# Side-chain replacements in a minibinder against a SocA-like Panacea domain

The starting design was a helical minibinder of 65 residues, modelled lying across helix and strand surfaces of its target, an antitoxin SocA-like Panacea domain-containing protein. All structures and binding effects were computed rather than measured, and may be mistaken.

Target sequence: MYDARAIANFFLDRAAEQGMTLTIMTLLKVLYFSHAWYLAKHNAPLVAQPFEAWRHGPVNRVVYDQFKEYGEREIDRRAHSFDPKLLKFVPTPYDFDEYTSDFLENIYDYYSKFHPFKLSHLTHEKGGPWDIVWSQAEKQAVPGMIIPNELISTWFKGKDALYWTDRERRMAT

Starting design: MKRLKRLITKAYLENAPDEEVFNVISLLSKKQYKQFKIFKKAAKKHFGGSPLYDVLYNFYLDVLQ

Predicted complex (target, then binder):
């Protein structure tokens, strides 16, 4: 498992390397899909902190809180965490192995091409993890309900059975 | 540690009022509480004012884990 802020900074750096910027909406959805496909492939969580069902799709609250002041603007900063040795906040470091870096790059390159509204729509599929939790939260008027990793894993493994060939081709590259 | 993690996370997710957060802070060891005071001061300098539940949760993430 990895800190959500570390993975966010990896994606922000990859966008910058490509001469691009991200909004918080794109960043949050790319993070979610990375976690979802990693769960499906490895039966283990990628992101250490939970996702919550919000109106526009799954949200990692740790990353949201880092960038919420941007609103719809493009992000020009990095997530920060406290370094206990330096006793100050620093940009959250990351040091992913080759496999994890390749996995994250493949997910980012695929999903970052979608318009933010399309990404949100993809997370809203009827009967999917977000839809189940959001529908239950609306009945109870309890926003910010946690989306269980088991629910995400089950759904995305089912999608693998339906879209196996295309997804495996993308992961192999 | 599991009980402390659960209470800190619950306070964060529920936007708990300061009184409830202070009750959770009271469960920190003497060492942890000294670390929390240092963290809180640094967080105020870096981010400005934040709700106490948010400060405690980020202390858990960066120091207690």
């Amino acid at each position: 498992m990895y800190d959500a802020r570390a993975i966010a900074n990896f994606f922000l750096d990859r966008a910058a390397e490509q001469g691009m910027t991200l909004t918080i909406m794109t960043l949050l959805k790319v993070l979610y899909f990375s976690h979802a496909w990693y769960l499906a492939k490895h039966n283990a969580p990628l992101v250490a902190q939970p996702f919550e069902a919000w109106r526009h799709g799954p949200v990692n609250r740790v990353v949201y809180d880092q960038f919420k002041e941007y609103g719809e603007r493009e992000i020009d900063r990095r997530a920060h965490s406290f370094d206990p040795k330096l006793l100050k906040f620093v940009p959250t470091p990351y040091d992913f192995d080759e496999y994890t870096s390749d996995f994250l790059e493949n997910i980012y390159d695929y999903y970052s091409k979608f318009h933010p509204f399309k990404l949100s729509h993809l997370t809203h599929e009827k009967g999917g993890p977000w839809d189940i939790v959001w529908s239950q939260a609306e009945k109870q008027a309890v926003p910010g309900m946690i989306i269980p990793n088991e629910l995400i894993s089950t759904w995305f493994k089912g999608k693998d059975a339906l879209y196996w060939t295309d997804r495996e081709r993308r992961m192999a590259t | 540690m599991k009980r402390l993690k659960r209470l800190i996370t619950k306070a964060y997710l529920e936007n708990a009022p300061d009184e409830e957060v202070f009750n959770v802070i009271s469960l920190l060891s003497k060492k942890q509480y000294k670390q929390f005071k240092i963290f809180k001061k640094a967080a105020k300098k870096h981010f400005g004012g934040s709700p106490l539940y948010d400060v405690l949760y980020n202390f858990y993430l960066d120091v207690l884990q």

Binder Tyr12 and Leu13 in helix 1, with nearby Asn15, gathered around target Arg61. Helix 3 covered an aromatic patch formed by target His80, Phe82 and Phe89. Helix 4 spanned both regions, placing Tyr57 and Leu61 against target Val62, and Asp62 and Val63 against target Phe82. Each design below was compared with its parent, the best design up to that point.

## The aromatic patch and its edge

Phe39Pro, in helix 3, was predicted to leave the binder holding the target far less tightly. The phenylalanine had rested against target Phe82 and Phe89, and the variant could not be placed reliably. Proline removes the aromatic ring and a backbone hydrogen-bond donor, so it probably disturbed the helix as well.

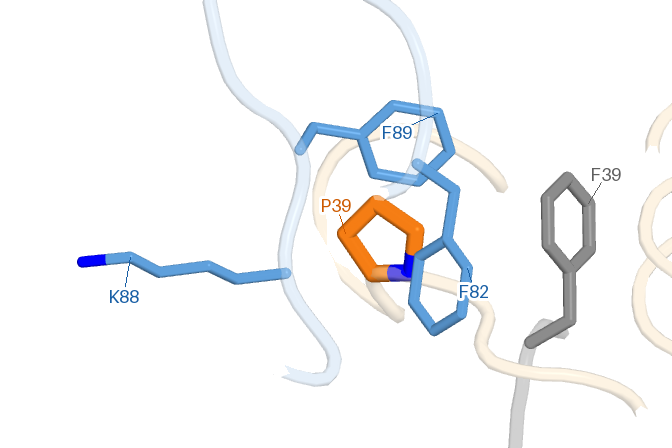
Phe39Pro laid onto the parent's pose near target Phe82, Lys88 and Phe89, with the old side chain gray, the new one orange and target residues blue. In every panel, a dashed line is a polar contact in that particular model; the text goes by what most predictions agree on, which may be fewer bonds.

With Asp62Ile, in helix 4, modelled binding weakened sharply. The aspartate had formed a salt bridge with target Arg5, touched Ser81 and Phe82, and hydrogen-bonded to the Phe82 backbone. An isoleucine side chain can make neither polar interaction, which may explain why no dependable binding arrangement emerged.

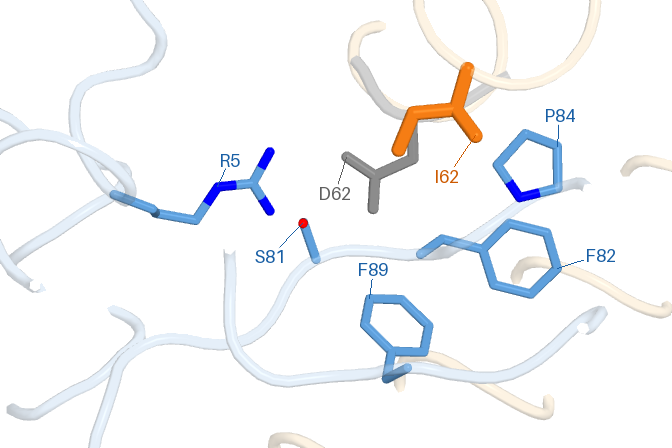
Asp62Ile beside target Arg5, Ser81 and Phe82.

## The target helix and neighbouring surfaces

Under Ser50Trp, predicted affinity rose, and this design became the parent. The serine, in the loop before helix 4, had made no lasting contact. Tryptophan only grazed target Asp65 and Gln66, while binder Phe47 gained a contact with Gln66, so the benefit may have been partly indirect.

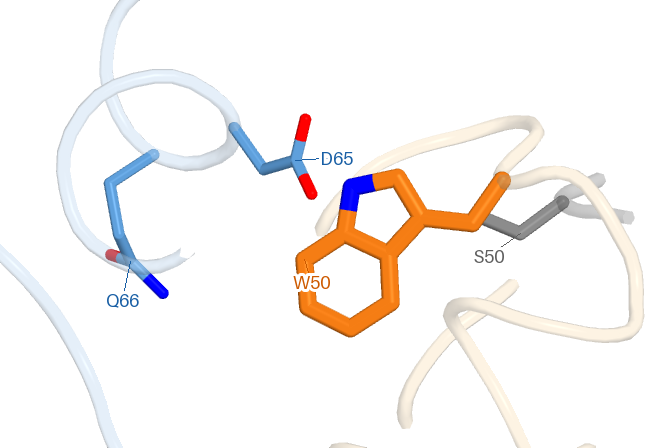
Ser50Trp near target Asp65 and Gln66.

For Tyr12Phe, computed binding stayed about level, and the parent was kept. Removing the hydroxyl cost a hydrogen bond to the backbone of target Val62, but the residue still lay against target Arg61 and bonded to it through its own backbone. The hydroxyl therefore seemed dispensable.

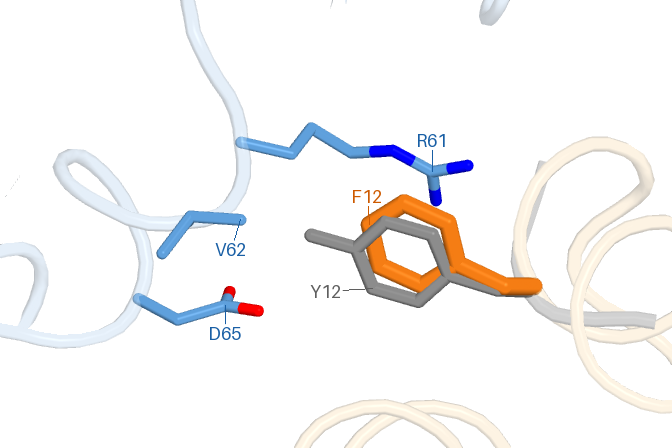
Tyr12Phe with target Arg61, Val62 and Asp65.

Phe39His was expected to loosen binding and was dropped. Histidine met target Phe82 and Phe89 just as phenylalanine had, so the contacts alone did not explain the decline. Its more polar ring was plausibly a poorer match for this hydrophobic surface.

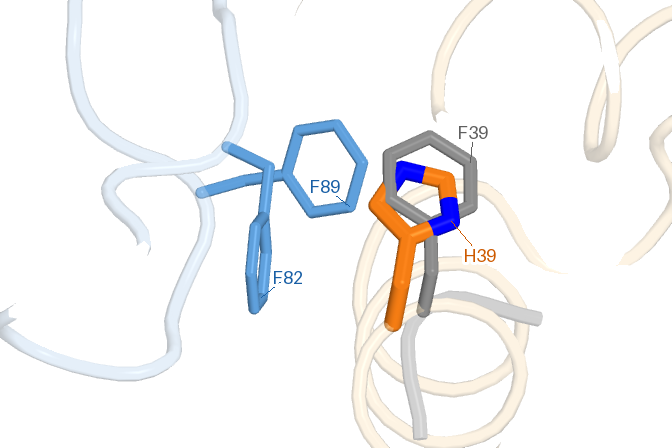
Phe39His against target Phe82 and Phe89.

With Leu13Tyr, in helix 1, predicted binding improved, and the replacement was carried forward. Leucine had touched target Ile146 and made a backbone hydrogen bond to Arg61. Tyrosine kept both and also lay against target Pro50, Glu52 and Arg61, suggesting that its larger ring covered surface that leucine could not reach.

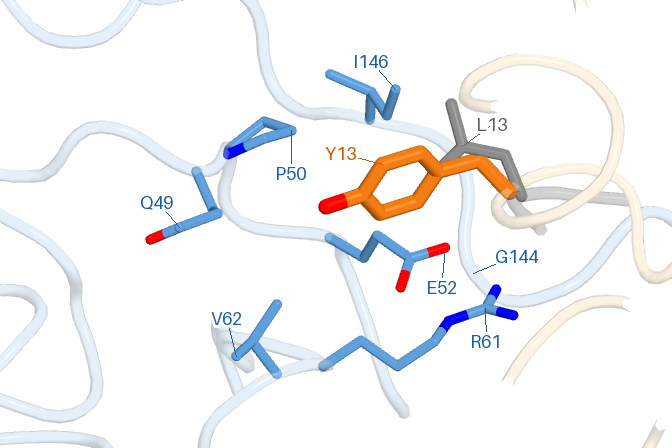
Leu13Tyr among target Pro50, Glu52, Arg61 and Ile146.

Under Tyr12Glu, computed affinity held roughly steady, and tyrosine was retained. Glutamate preserved the contacts with target Arg61 but exchanged a hydrogen bond to target Asp65 for a close approach of like charges. Binder Trp50 gained contacts with Asp65, perhaps compensating, while binder Tyr13 lost its backbone bond to Arg61.

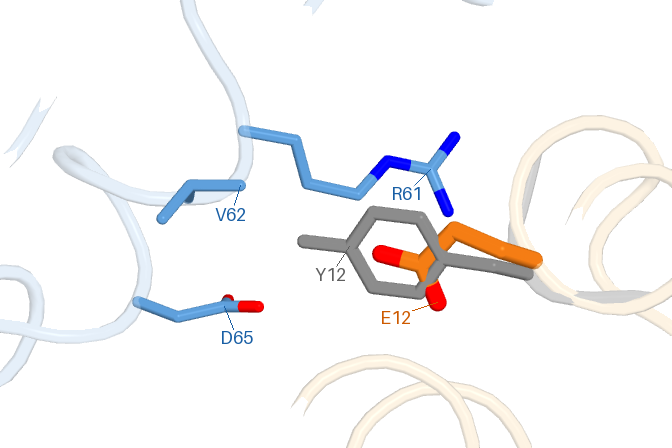
Tyr12Glu near target Arg61, Val62 and Asp65.

## The end of helix 4

For Leu61Ala, predicted binding fell steeply. Binder Leu61 had sat against target Val62, whereas alanine only brushed target Arg5. Binder Asp62 also came near the like-charged target Asp3, and binder Tyr13 lost its backbone bond to target Arg61. The methyl group was probably too small to fill the space beside Val62.

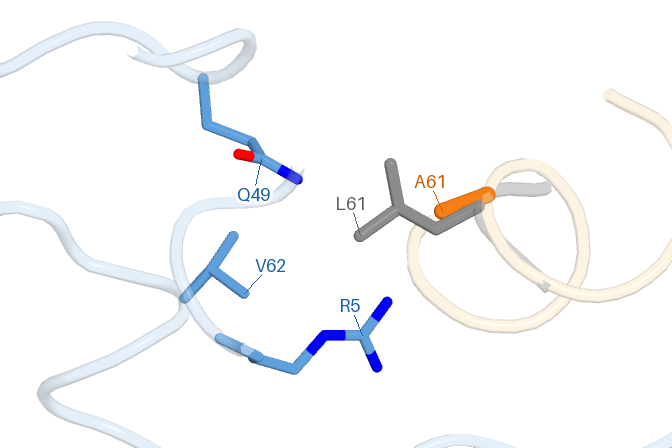
Leu61Ala with target Arg5, Gln49 and Val62.

Together, Tyr13Asp and Asp62Val were predicted to make binding much weaker. No reliable complex was obtained. The pair removed both the ring beside target Pro50 and Ile146 and the carboxylate paired with target Arg5. Their effects could not be separated, although the result resembled that of Asp62Ile.

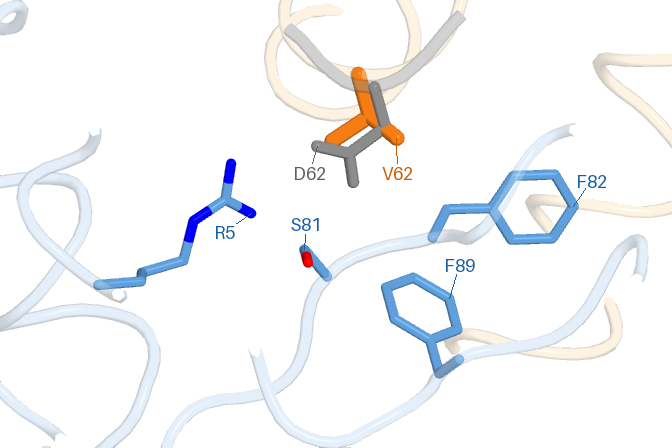
Asp62Val near target Arg5, Ser81 and Phe82.

With Leu61Phe and Asp62Trp, modelled binding also weakened greatly. The parent's residues had engaged target Val62, Arg5, Ser81 and Phe82, but the variant's position was uncertain. Crowding by two bulky rings, loss of the salt bridge, or both could have been responsible. None of these designs displaced the parent.

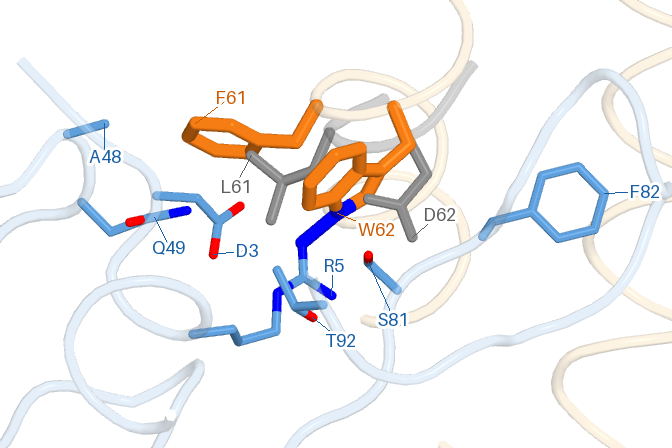
Leu61Phe and Asp62Trp near target Arg5, Gln49, Ser81 and Phe82.

## Along helices 3 and 4

Under Ala43Tyr, expected affinity hardly moved, and alanine stayed. Both side chains touched target Phe89 from helix 3, so the larger ring found no new partner. An added contact between binder Trp50 and target Lys68 brought no evident benefit.

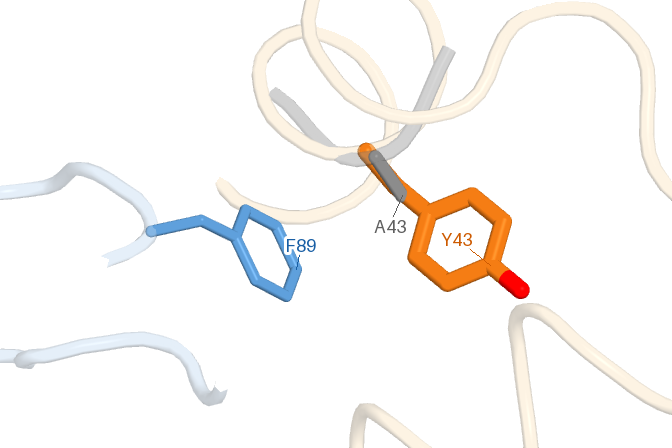
Ala43Tyr beside target Phe89.

For Phe47Tyr, computed binding was likewise about unchanged, and the parent stood. Phenylalanine had touched target Gln66 and Phe89. Tyrosine remained against Phe89 and hydrogen-bonded to Gln66 and the backbone of target His80. These bonds may only have repaid the cost of taking the hydroxyl out of water.

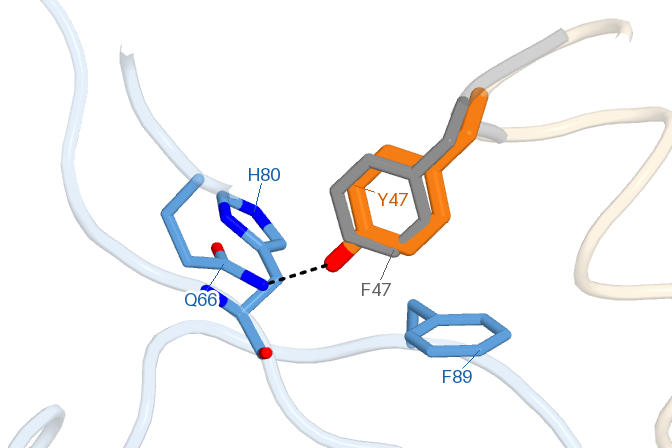
Phe47Tyr with target Gln66, His80 and Phe89.

Phe22Asn combined with Asp54Thr was predicted to tighten binding, and both passed into the new parent. Position 22, in helix 2, had no persistent target contact before or after. In helix 4, Asp54 had faced the like-charged target Asp65, whereas threonine touched it and hydrogen-bonded to it. Binder Trp50 also settled against Asp65 and bonded to its backbone. Relief of charge repulsion was a plausible explanation, but neither replacement was tested alone.

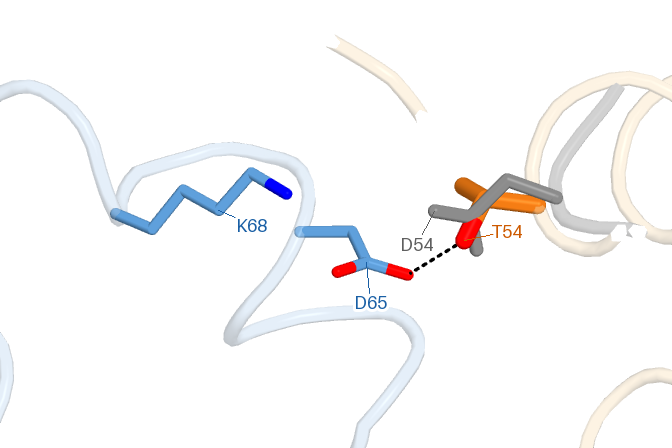
Asp54Thr near target Asp65 and Lys68.

With Phe39Leu, modelled binding held about steady, and phenylalanine was kept. Leucine maintained the contacts with target Phe82 and Phe89, while binder Ile38 reached target Phe82 and Leu87, and binder Asn58 bonded to target Arg5. Alongside the proline and histidine results, this suggested that position 39 needed a hydrophobic, helix-compatible residue but not necessarily an aromatic one.

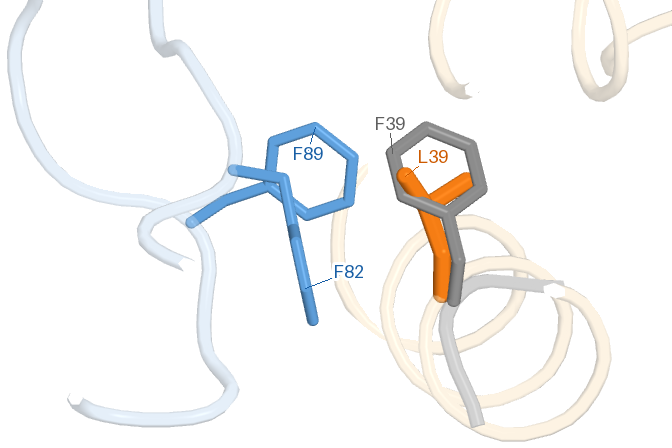
Phe39Leu against target Phe82 and Phe89.

## Around target Val62 and Asp65

Under Tyr12Trp with Trp50Arg, predicted affinity dropped, and the pair was discarded. Trp12 lay against target Arg61 and Val62 but lacked the tyrosine's side-chain hydrogen bonds. Arg50 kept the bond to the target Asp65 backbone and formed a salt bridge with Glu69, yet sat against the positively charged Lys68. Binder Thr54 and Tyr57 lost their contacts with target Asp65 and Val62, respectively. The salt bridge apparently did not offset these changes, and neither replacement could be singled out.

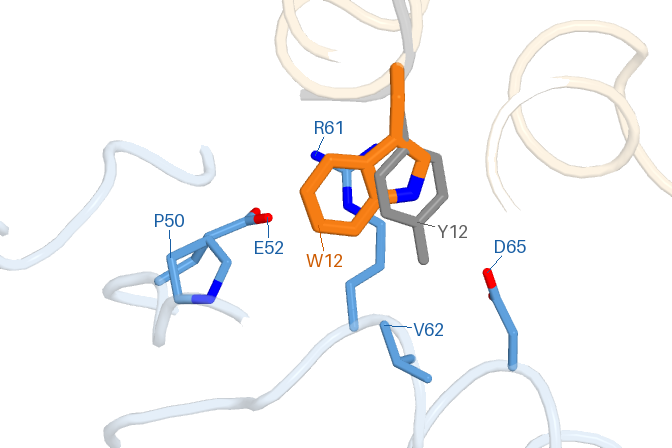
Tyr12Trp among target Pro50, Glu52, Arg61, Val62 and Asp65.

For Asn58Phe, in helix 4, computed binding stayed much the same, and the replacement was not adopted. Asparagine had only skimmed target Arg5, whereas phenylalanine pressed against Arg5, Val62 and Asp65. Losses nearby may have cancelled this gain: binder Tyr12 and Thr54 each gave up a hydrogen bond, and Tyr57 left target Val62.

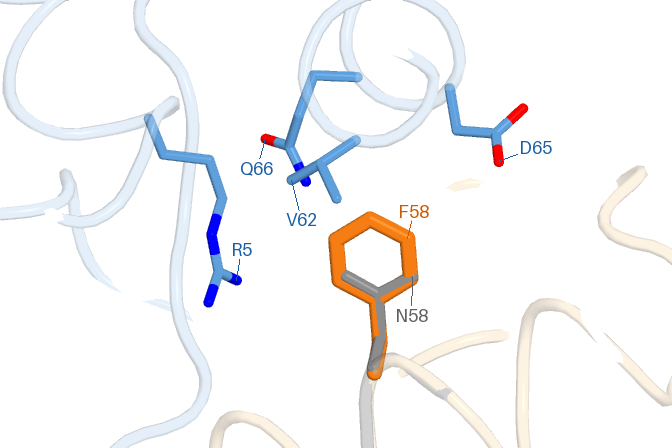
Asn58Phe beside target Arg5, Val62 and Asp65.

Tyr12Asn and Thr54Tyr together were expected to weaken the binder's hold and were set aside. Asn12 retained only the backbone bond to target Arg61, and Tyr54 touched target Asp65 without hydrogen-bonding to it. Binder Trp50 and Tyr57 also lost contact with the target helix. This general thinning of the interface probably mattered, though each replacement's share was unknown.

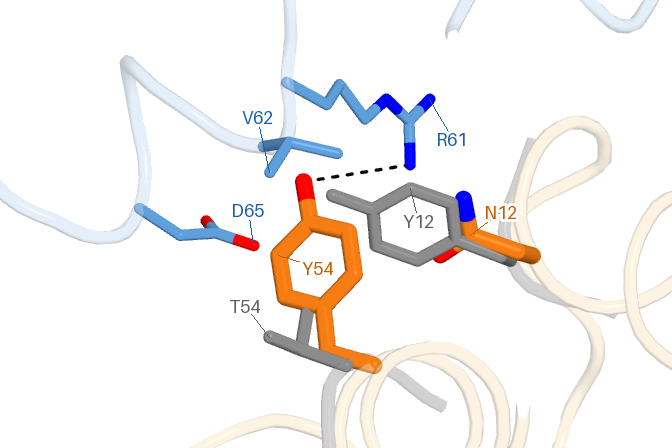
Tyr12Asn and Thr54Tyr near target Arg61, Val62 and Asp65.

With Asn58Met, predicted binding remained similar, and asparagine was retained. Methionine traded a glancing contact with target Arg5 for packing against target Val62, while binder Trp50 no longer leaned on target Asp65. As with phenylalanine, added hydrophobic contact here seemed to be balanced by a loss elsewhere.

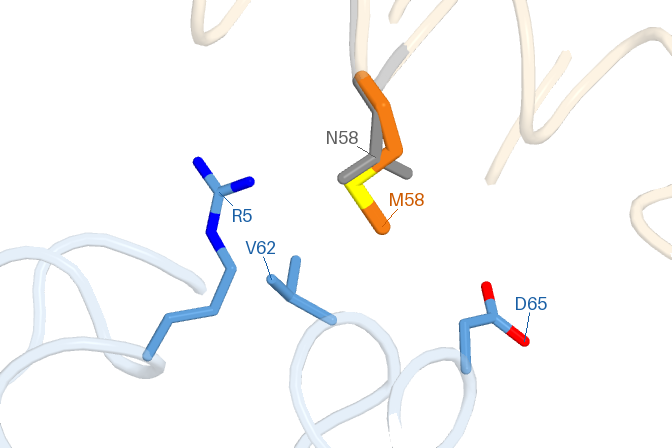
Asn58Met with target Arg5, Val62 and Asp65.

Under Leu61Met, modelled affinity was essentially level, and leucine stayed. Methionine preserved the contact with target Val62 and extended to Arg5 and Gln49. Binder Tyr13 gained a backbone bond to target Gly144, while binder Trp50 lost its packing against Asp65. Unlike alanine, methionine appeared large enough to stand in for leucine.

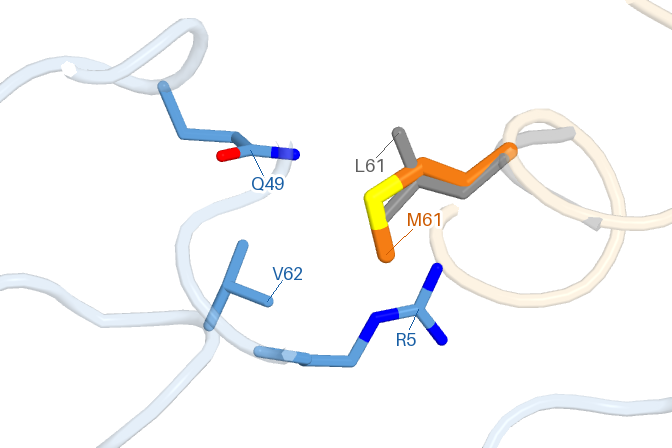
Leu61Met beside target Arg5, Gln49 and Val62.

## The interface as a whole

The best design carried Leu13Tyr, Phe22Asn, Ser50Trp and Asp54Thr. It was predicted to bind far better than the starting design, and its interface was modelled with confidence.

Final design: MKRLKRLITKAYYENAPDEEVNNVISLLSKKQYKQFKIFKKAAKKHFGGWPLYTVLYNFYLDVLQ

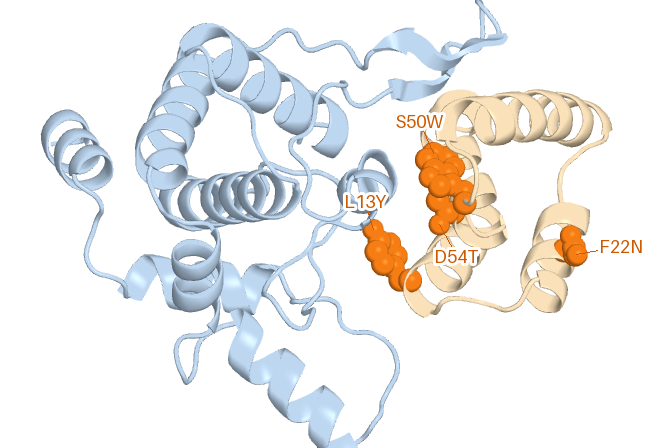
The final complex, with the target pale blue, the binder pale orange and side chains that differ from the start as orange spheres.

The predictions favored a binder anchored by a hydrophobic residue at position 39 (Phe or Leu) against target Phe82 and Phe89, a sizeable aliphatic one at 61 (Leu or Met) against target Val62, and aspartate at 62 paired with target Arg5. Around these anchors, they favored tyrosine at 13 near target Pro50 and Ile146, and tryptophan at 50 beside target Asp65. Neutral threonine at 54 was also preferred, though only tested together with Asn22.

Binder positions 12, 43, 47 and 58 tolerated the single replacements tried, but extra contacts there did not raise predicted affinity. The predictions argued against proline or histidine at 39, alanine at 61, hydrophobic residues at 62, and paired changes that stripped contacts from the target helix around Val62 and Asp65.